The target was thioredoxin, a small redox protein, and the binder was a 125-residue nanobody (VHH).

Target sequence: MEIKILGVGCPKCERVEENVKKVIDDIGIHAEVEKVTDIVDMMKYGVMMTPALVVNNETKCQGRVPSIEEIKGWFQI

Starting nanobody sequence: EVQLVESGGGLVQAGGSLRLFCAASGFTLRGLLVAWLRQAPGKRREWVAYIDTDDRPYYADSVRDRFTISRDNAKNTVSLQMNSLKPEDTAIYFCAAETPLGDDEENDGAVQFHWGQGTQVTVSS

Modelled complex:
Amino acid sequence: MEIKILGVGCPKCERVEENVKKVIDDIGIHAEVEKVTDIVDMMKYGVMMTPALVVNNETKCQGRVPSIEEIKGWFQI
Amino acid sequence: EVQLVESGGGLVQAGGSLRLFCAASGFTLRGLLVAWLRQAPGKRREWVAYIDTDDRPYYADSVRDRFTISRDNAKNTVSLQMNSLKPEDTAIYFCAAETPLGDDEENDGAVQFHWGQGTQVTVSS
């Protein structure tokens, strides 16, 4: 499972990362988490705002902090 | 209203040249990171070139030495000169600009990307 967190240095960005890490820990999965901080690399995903959460190359949300339940739903293996 | 509009696309023979323009309204491009990206049919969007906040240009390896990005602050535009075009350059070309998302504490450090609708470039063999 590949997880990309687009954005850095913002309160929402930090909360997205915290929630993702909490879900990974709670459900005990192995996932590769990458923080994408290069603006041009973010643009490849066609996102409109940060933070953005990309799971297996699919943008799941942007511009907001997803709930723990939403993230768990996206991480179902 | 904030808008980016691309222009200058068209049909050209291999080895030819085109110049694309990205024009902004409702905000200024001066001092912003502005990028050109492209998307060929059936392929993922890829970056092509960008000009950073200090007006330094950067290019993807596939277009280095053939494409030139430049900024015109008086006209509030960014352009992409494309020389020695190849059929592999056929794509929809998009410009994008990065601005701060907002000025409140919740959005401190968050960014917004403004996208144009794209301009088609077709290079025939």

The site on the target comprised the loop V8–C10, the adjacent helical residues P11 and K12, a helix spanning I39–Y45, the following loop G46–T50, and G63. In the starting design, the nanobody's CDR1, CDR2 and framework met the I39–Y45 helix, while CDR3 reached across both that helix and the loops. Numbering is sequential along each chain and follows no antibody scheme. All structures and binding outcomes were computed rather than measured.

## Candidate 1

L to F at position 33 and A to R at position 96 were evaluated together, and this binder was predicted to bind more weakly than the starting design. Binder L33 had rested against target I39, and A96 against target M43. The variant could not be placed reliably. Either larger side chain may have crowded the helix.

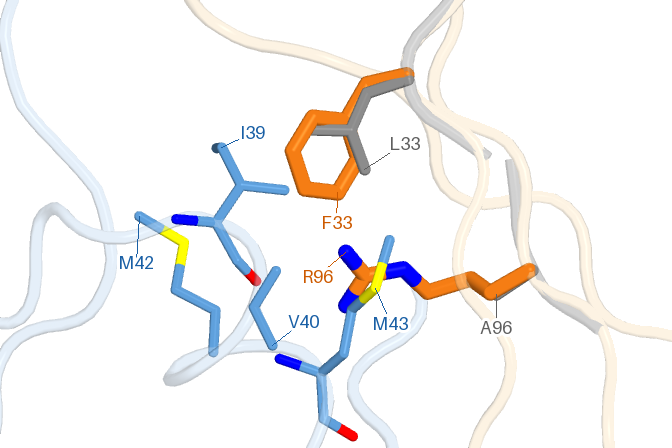
L to F at position 33 and A to R at position 96, overlaid on the earlier pose near target I39 and M43, with old side chains gray, new ones orange and target residues blue. These views use one predicted model apiece and draw its polar contacts as dashes; the description keeps to bonds found in a majority of the models.

## Candidate 2

With A to I at position 96 and A to F at position 110, the modelled complex seemed more loosely bound. These CDR3 alanines had contacted target M43 and C10, respectively. No dependable pose emerged, so excess bulk at either position was only a possible cause.

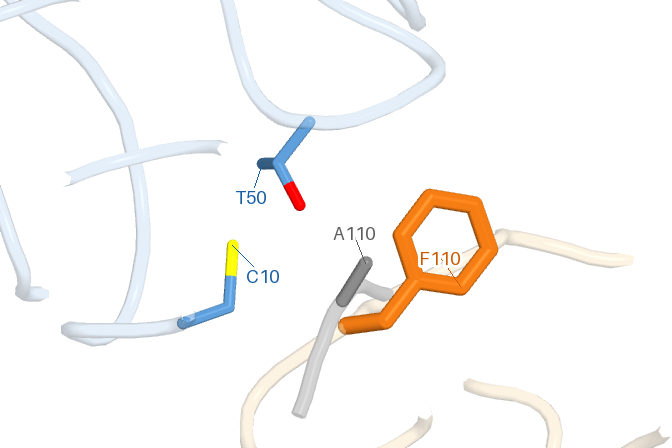
A to F at position 110, beside target C10 and T50.

## Candidate 3

Applied to the starting design, E to Y at position 105 and A to G at position 110 were predicted to be neutral for binding. Binder Y105 met target P11 more fully than the glutamate had, while G110 only grazed target V8, C10 and T50. Binder V111 also gained contact with target I39. Gains and losses may have cancelled, and neither mutation was kept.

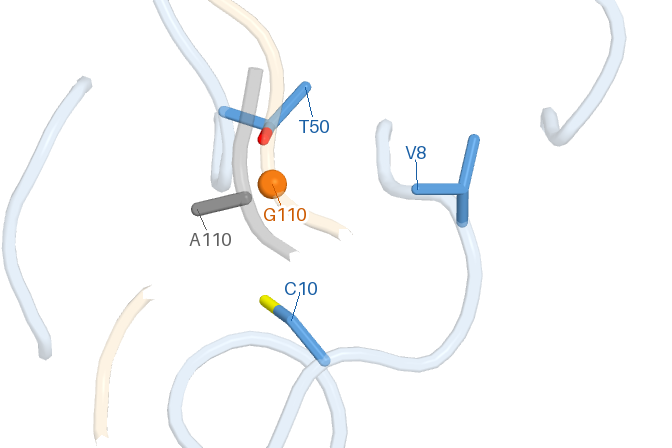
A to G at position 110, near target V8, C10 and T50.

## Candidate 4

D to K at position 108 made no difference to computed binding. Both side chains merely skirted target G9, C10 and P11, which suggested that the sign of the charge mattered little at this edge of CDR3.

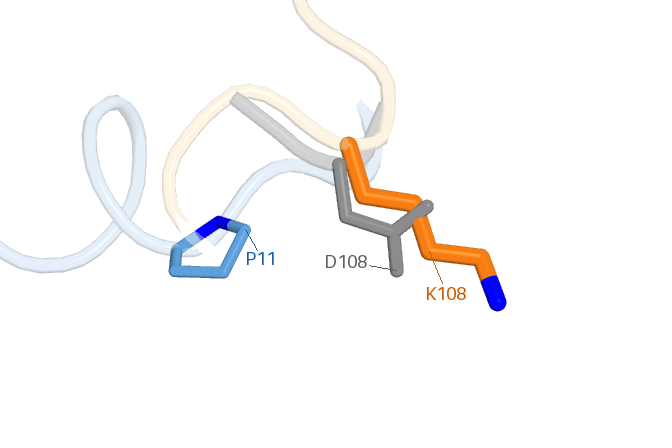
D to K at position 108, beside target P11.

## Candidate 5

Predicted binding after L to F at position 101 was on par with that of the starting design. Both CDR3 residues lay against target M49, and the ring apparently offered no advantage. Elsewhere, binder L33 traded target I39 for M43, and binder V111 picked up I39.

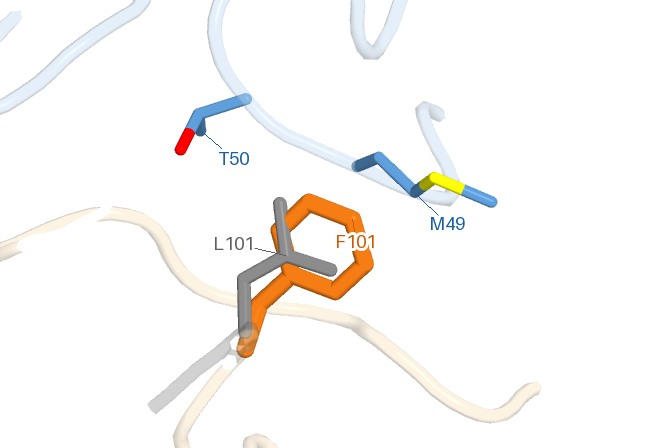
L to F at position 101, near target M49 and T50.

## Candidate 6

Engineered into the starting design, D to T at position 108 preserved predicted binding. Threonine brushed target G9, C10 and P11 as lightly as aspartate had, again consistent with a dispensable charge.

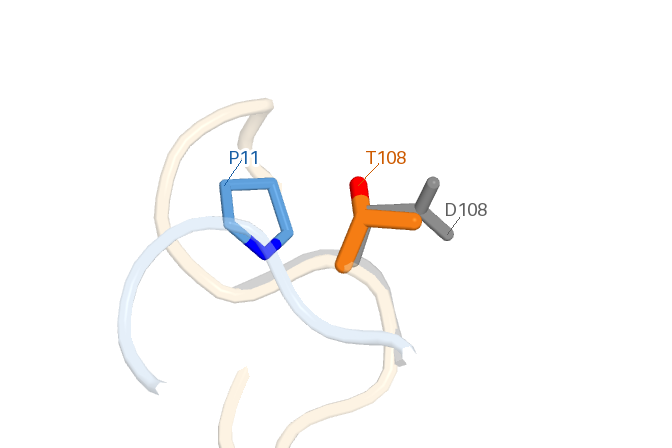
D to T at position 108, beside target P11.

## Candidate 7

A binder carrying L to E at position 33 and E to D at position 106 was predicted to bind more weakly than the starting design, which remained the best so far. Binder L33 had contacted target I39, and E106 had formed a salt bridge with target K12. The new pose was uncertain. A charge beside the nonpolar helix, a shorter reach toward K12, or both could have been responsible.

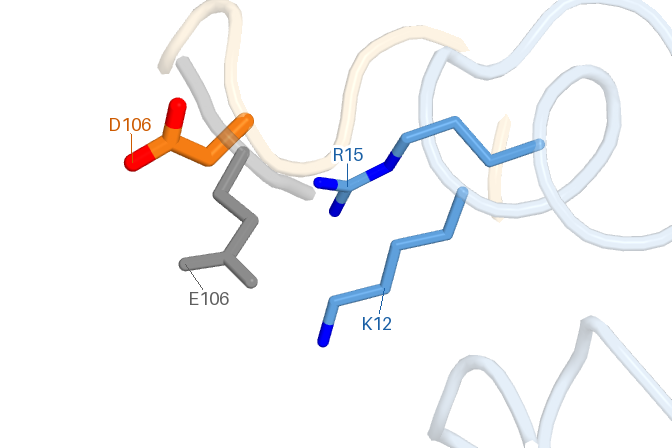
E to D at position 106, overlaid on the earlier pose near target K12 and R15.

## Candidate 8

With Y to H at position 58 and V to L at position 111, the modelled complex seemed more tightly bound, and both mutations were carried forward. Position 58, in CDR2, had no consistent target contact before or after. Binder L111 kept the backbone hydrogen bonds to target T50 but lost valine's packing against it. These contacts did not explain the gain, and neither mutation was tested alone.

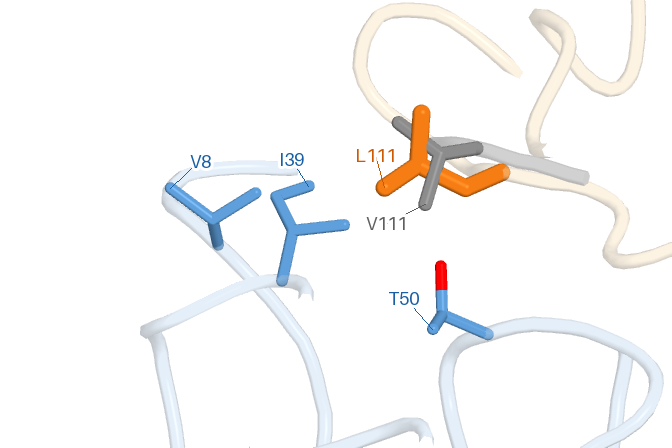
V to L at position 111, among target V8, I39 and T50.

## Candidate 9

Applied to the new best design, N to D at position 107 and L to E at position 111 were predicted to be highly detrimental. Binder N107 had hydrogen-bonded to target K12, and the L111 backbone to target T50. The variant had no reliable pose. One plausible cost was placing a carboxylate near the target's nonpolar V8 and I39, although D107 may also have contributed.

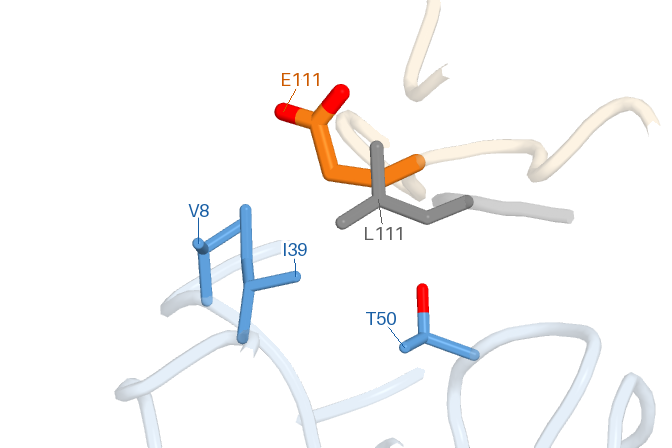
L to E at position 111, among target V8, I39 and T50.

## Candidate 10

E to V at position 98 improved computed binding and was carried forward. Both CDR3 residues made only glancing contact with target I39 and M43, and binder L33 lost its contact with I39, so added packing did not account for the result. The benefit may have come from removing a charge that was costly to shield from water beside a hydrophobic patch.

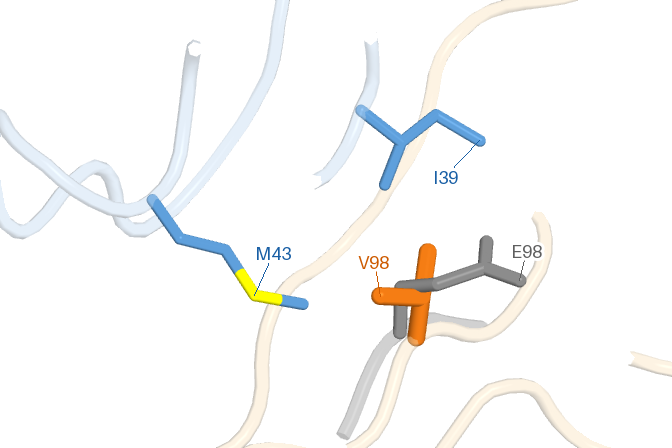
E to V at position 98, facing target I39 and M43.

## Candidate 11

Predicted binding after G to I at position 109 and F to R at position 113 was far worse than that of the best design so far. Binder G109 had skimmed target V8, C10 and T50, whereas F113 had nestled among target I39, M42, M43, V47, M48 and T50. No trustworthy pose was obtained. Arginine probably suited that largely nonpolar pocket poorly, but its effect could not be separated from the loss of glycine.

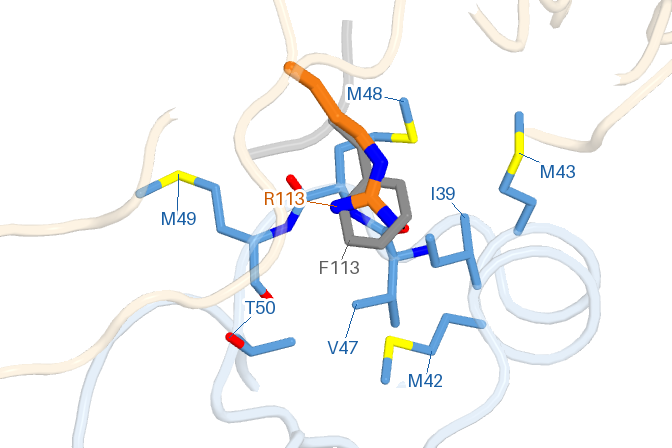
F to R at position 113, surrounded by target I39, M42, M43, V47 and M48.

## Candidate 12

Engineered into the best design so far, L to I at position 111 and F to P at position 113 greatly loosened predicted binding. The original residues had paired backbone to backbone with target T50 and M48, respectively. The variant's placement was unresolved, but proline lacks both an aromatic ring and an amide hydrogen, so it may have disrupted packing and pairing together.

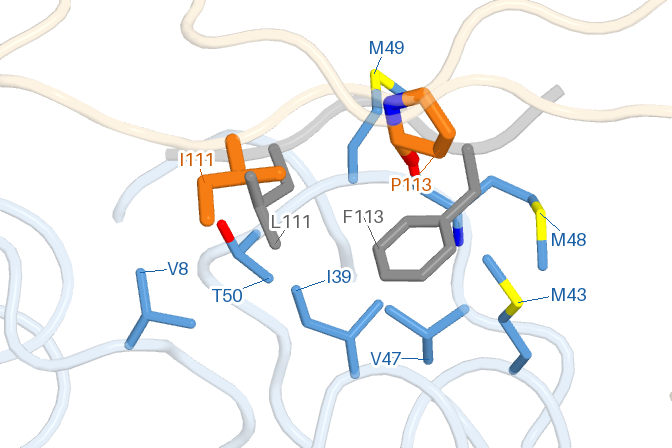
L to I at position 111 and F to P at position 113, near target I39, M48 and T50.

## Candidate 13

V to L at position 98 was evaluated alone, and this binder was predicted to bind much more weakly than the best design so far. Leucine engaged target I39 and M43 more fully, and binder Q112 gained a hydrogen bond to the target M48 backbone. However, binder A96 lost contact with M43, and binder F113 with I39. The longer side chain appeared to make its contacts at its neighbors' expense.

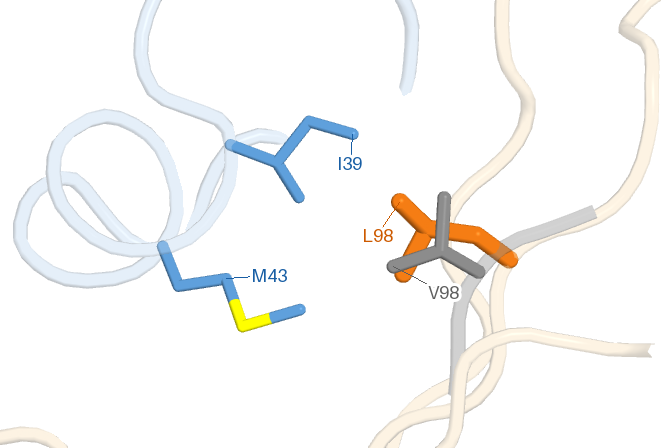
V to L at position 98, facing target I39 and M43.

## Candidate 14

With L to I at position 111 and F to W at position 113, the modelled complex seemed far more loosely bound. The backbone hydrogen bonds persisted, I111 added packing against target T50, and W113 reached target M49, but binder A96 lost contact with target M43. The larger ring or the branched isoleucine may have distorted a close fit.

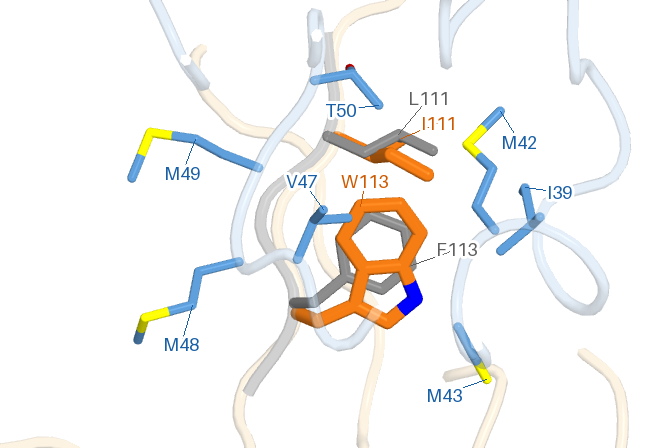
L to I at position 111 and F to W at position 113, near target I39, M43, M49 and T50.

## Candidate 15

Applied together, A to V at position 96 and D to R at position 108 were predicted to be beneficial, and both were carried forward. Binder V96 maintained contact with target M43, while R108 lay against target P11, which aspartate had only brushed. Fuller packing at either position could have helped. Positive charge alone seemed an unlikely cause, since lysine at position 108 had made no difference earlier.

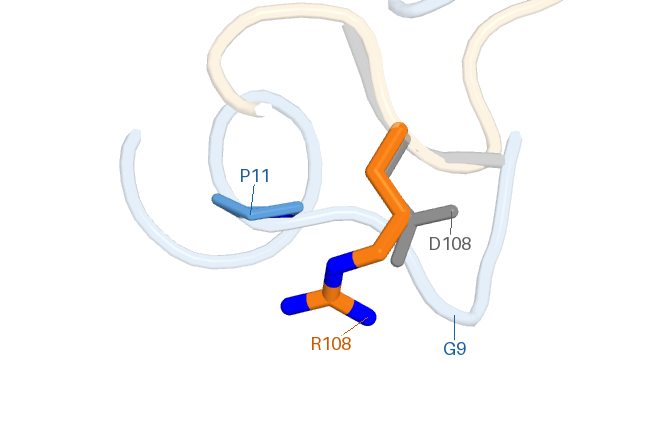
D to R at position 108, beside target G9 and P11.

## Candidate 16

Y to W at position 50 and F to I at position 113 made computed binding worse. In CDR2, W50 contacted target V40 as tyrosine had. Binder I113 retained target V47 and M48, including the backbone hydrogen bond, but no longer packed against I39, M42, M43 or T50. An underfilled pocket was a plausible explanation, although a cost from W50 was not excluded.

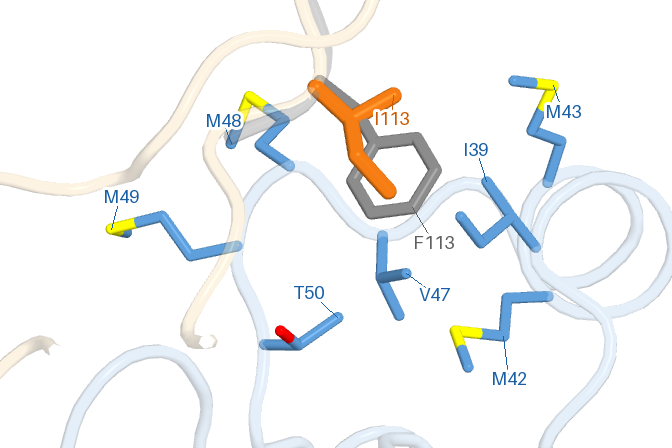
F to I at position 113, with target I39, M42, M43, V47 and M48.

## Candidate 17

Predicted binding after E to P at position 106 and F to S at position 113 was much worse than that of the best design so far. The complex could not be modelled with confidence. Proline could not reproduce the salt bridge to target K12, nor serine the ring's broad nonpolar contact, and either loss may have mattered.

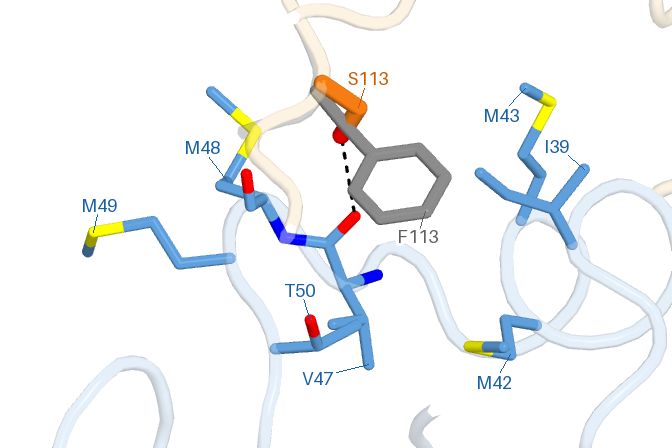
F to S at position 113, with target I39, M42, M43, V47 and M48.

## Candidate 18

Introduced into the best design so far, L to A at position 101 and E to D at position 105 preserved predicted binding but were not retained. Alanine gave up most of the contact with target M49, while binder Q112 gained contact there, perhaps compensating. Binder D105, like the glutamate, only grazed target P11.

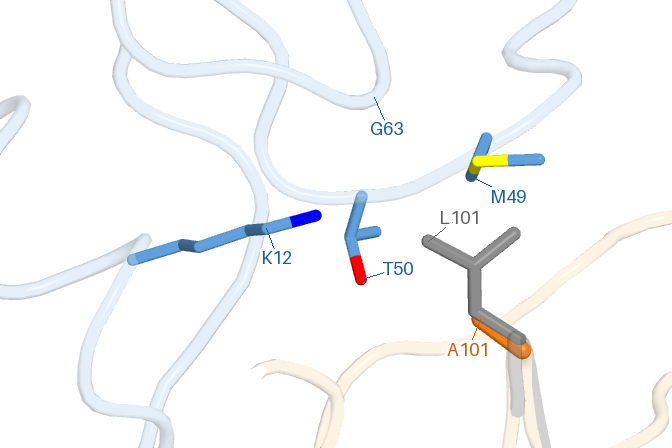
L to A at position 101, near target K12, M49, T50 and G63.

## Candidate 19

L to E at position 33 was evaluated alone, and this binder was predicted to bind far more weakly than the best design so far. In CDR1, L33 had rested against target V40, whereas E33 scarcely reached target I39. Binder V98 also lost its contact with I39. A carboxylate was apparently a poor partner for this hydrophobic helix face.

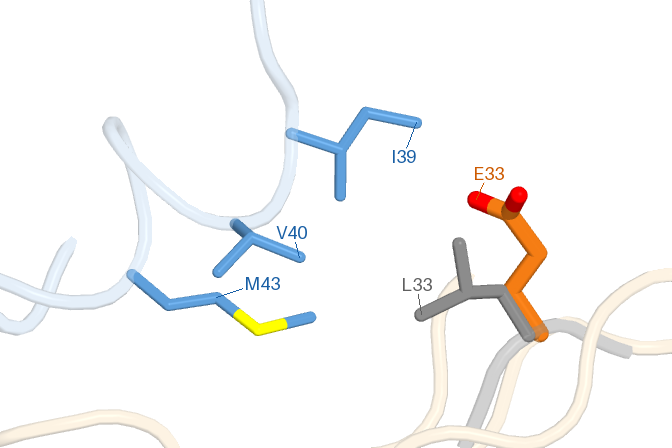
L to E at position 33, facing target I39, V40 and M43.

## Final design and target preferences

Candidate 15 was the best overall. It had a confidently modelled interface and was predicted to bind far better than the starting design, from which it differed by H58, V96, V98, R108 and L111.

Final nanobody sequence: EVQLVESGGGLVQAGGSLRLFCAASGFTLRGLLVAWLRQAPGKRREWVAYIDTDDRPHYADSVRDRFTISRDNAKNTVSLQMNSLKPEDTAIYFCVAVTPLGDDEENRGALQFHWGQGTQVTVSS

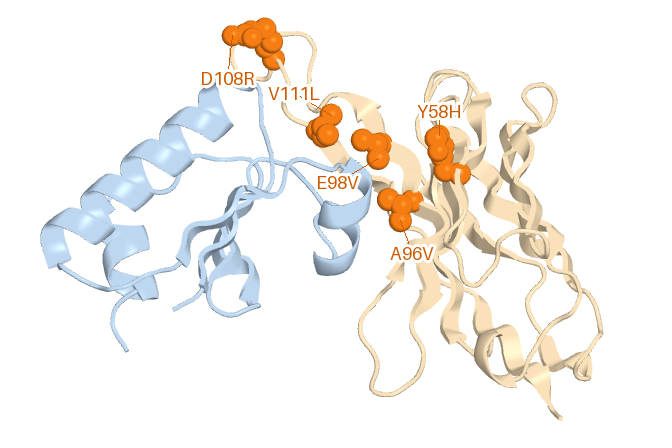
The final complex, with the target pale blue, the binder pale orange and side chains that differ from the start as orange spheres.

The predictions favored a closely fitted hydrophobic surface over target I39, V40, M43 and the following loop. Binder F113 lay at its center, with L33, W47 and Y50 covering target V40, A35, L37, V96 and W115 surrounding target M43, and V98 and L111 meeting target I39. Backbone hydrogen bonds joined binder positions 111 and 113 to target T50 and M48, while binder E106 and N107 supplied polar partners for target K12.

The preferred side chains were phenylalanine at position 113, leucine at 33 and a compact, nonpolar valine at 98. L111, V96 and R108 were favored only as members of paired mutations. Positions 101, 105 and 108 tolerated varied chemistry.

The predictions argued against acidic residues at positions 33 and 98, and against enlarging V98 to leucine even though it made closer contact itself. Every candidate that replaced F113 or E106 also fared worse, although each carried a second mutation. Within the hydrophobic core, matching the available space appeared to matter more than adding bulk.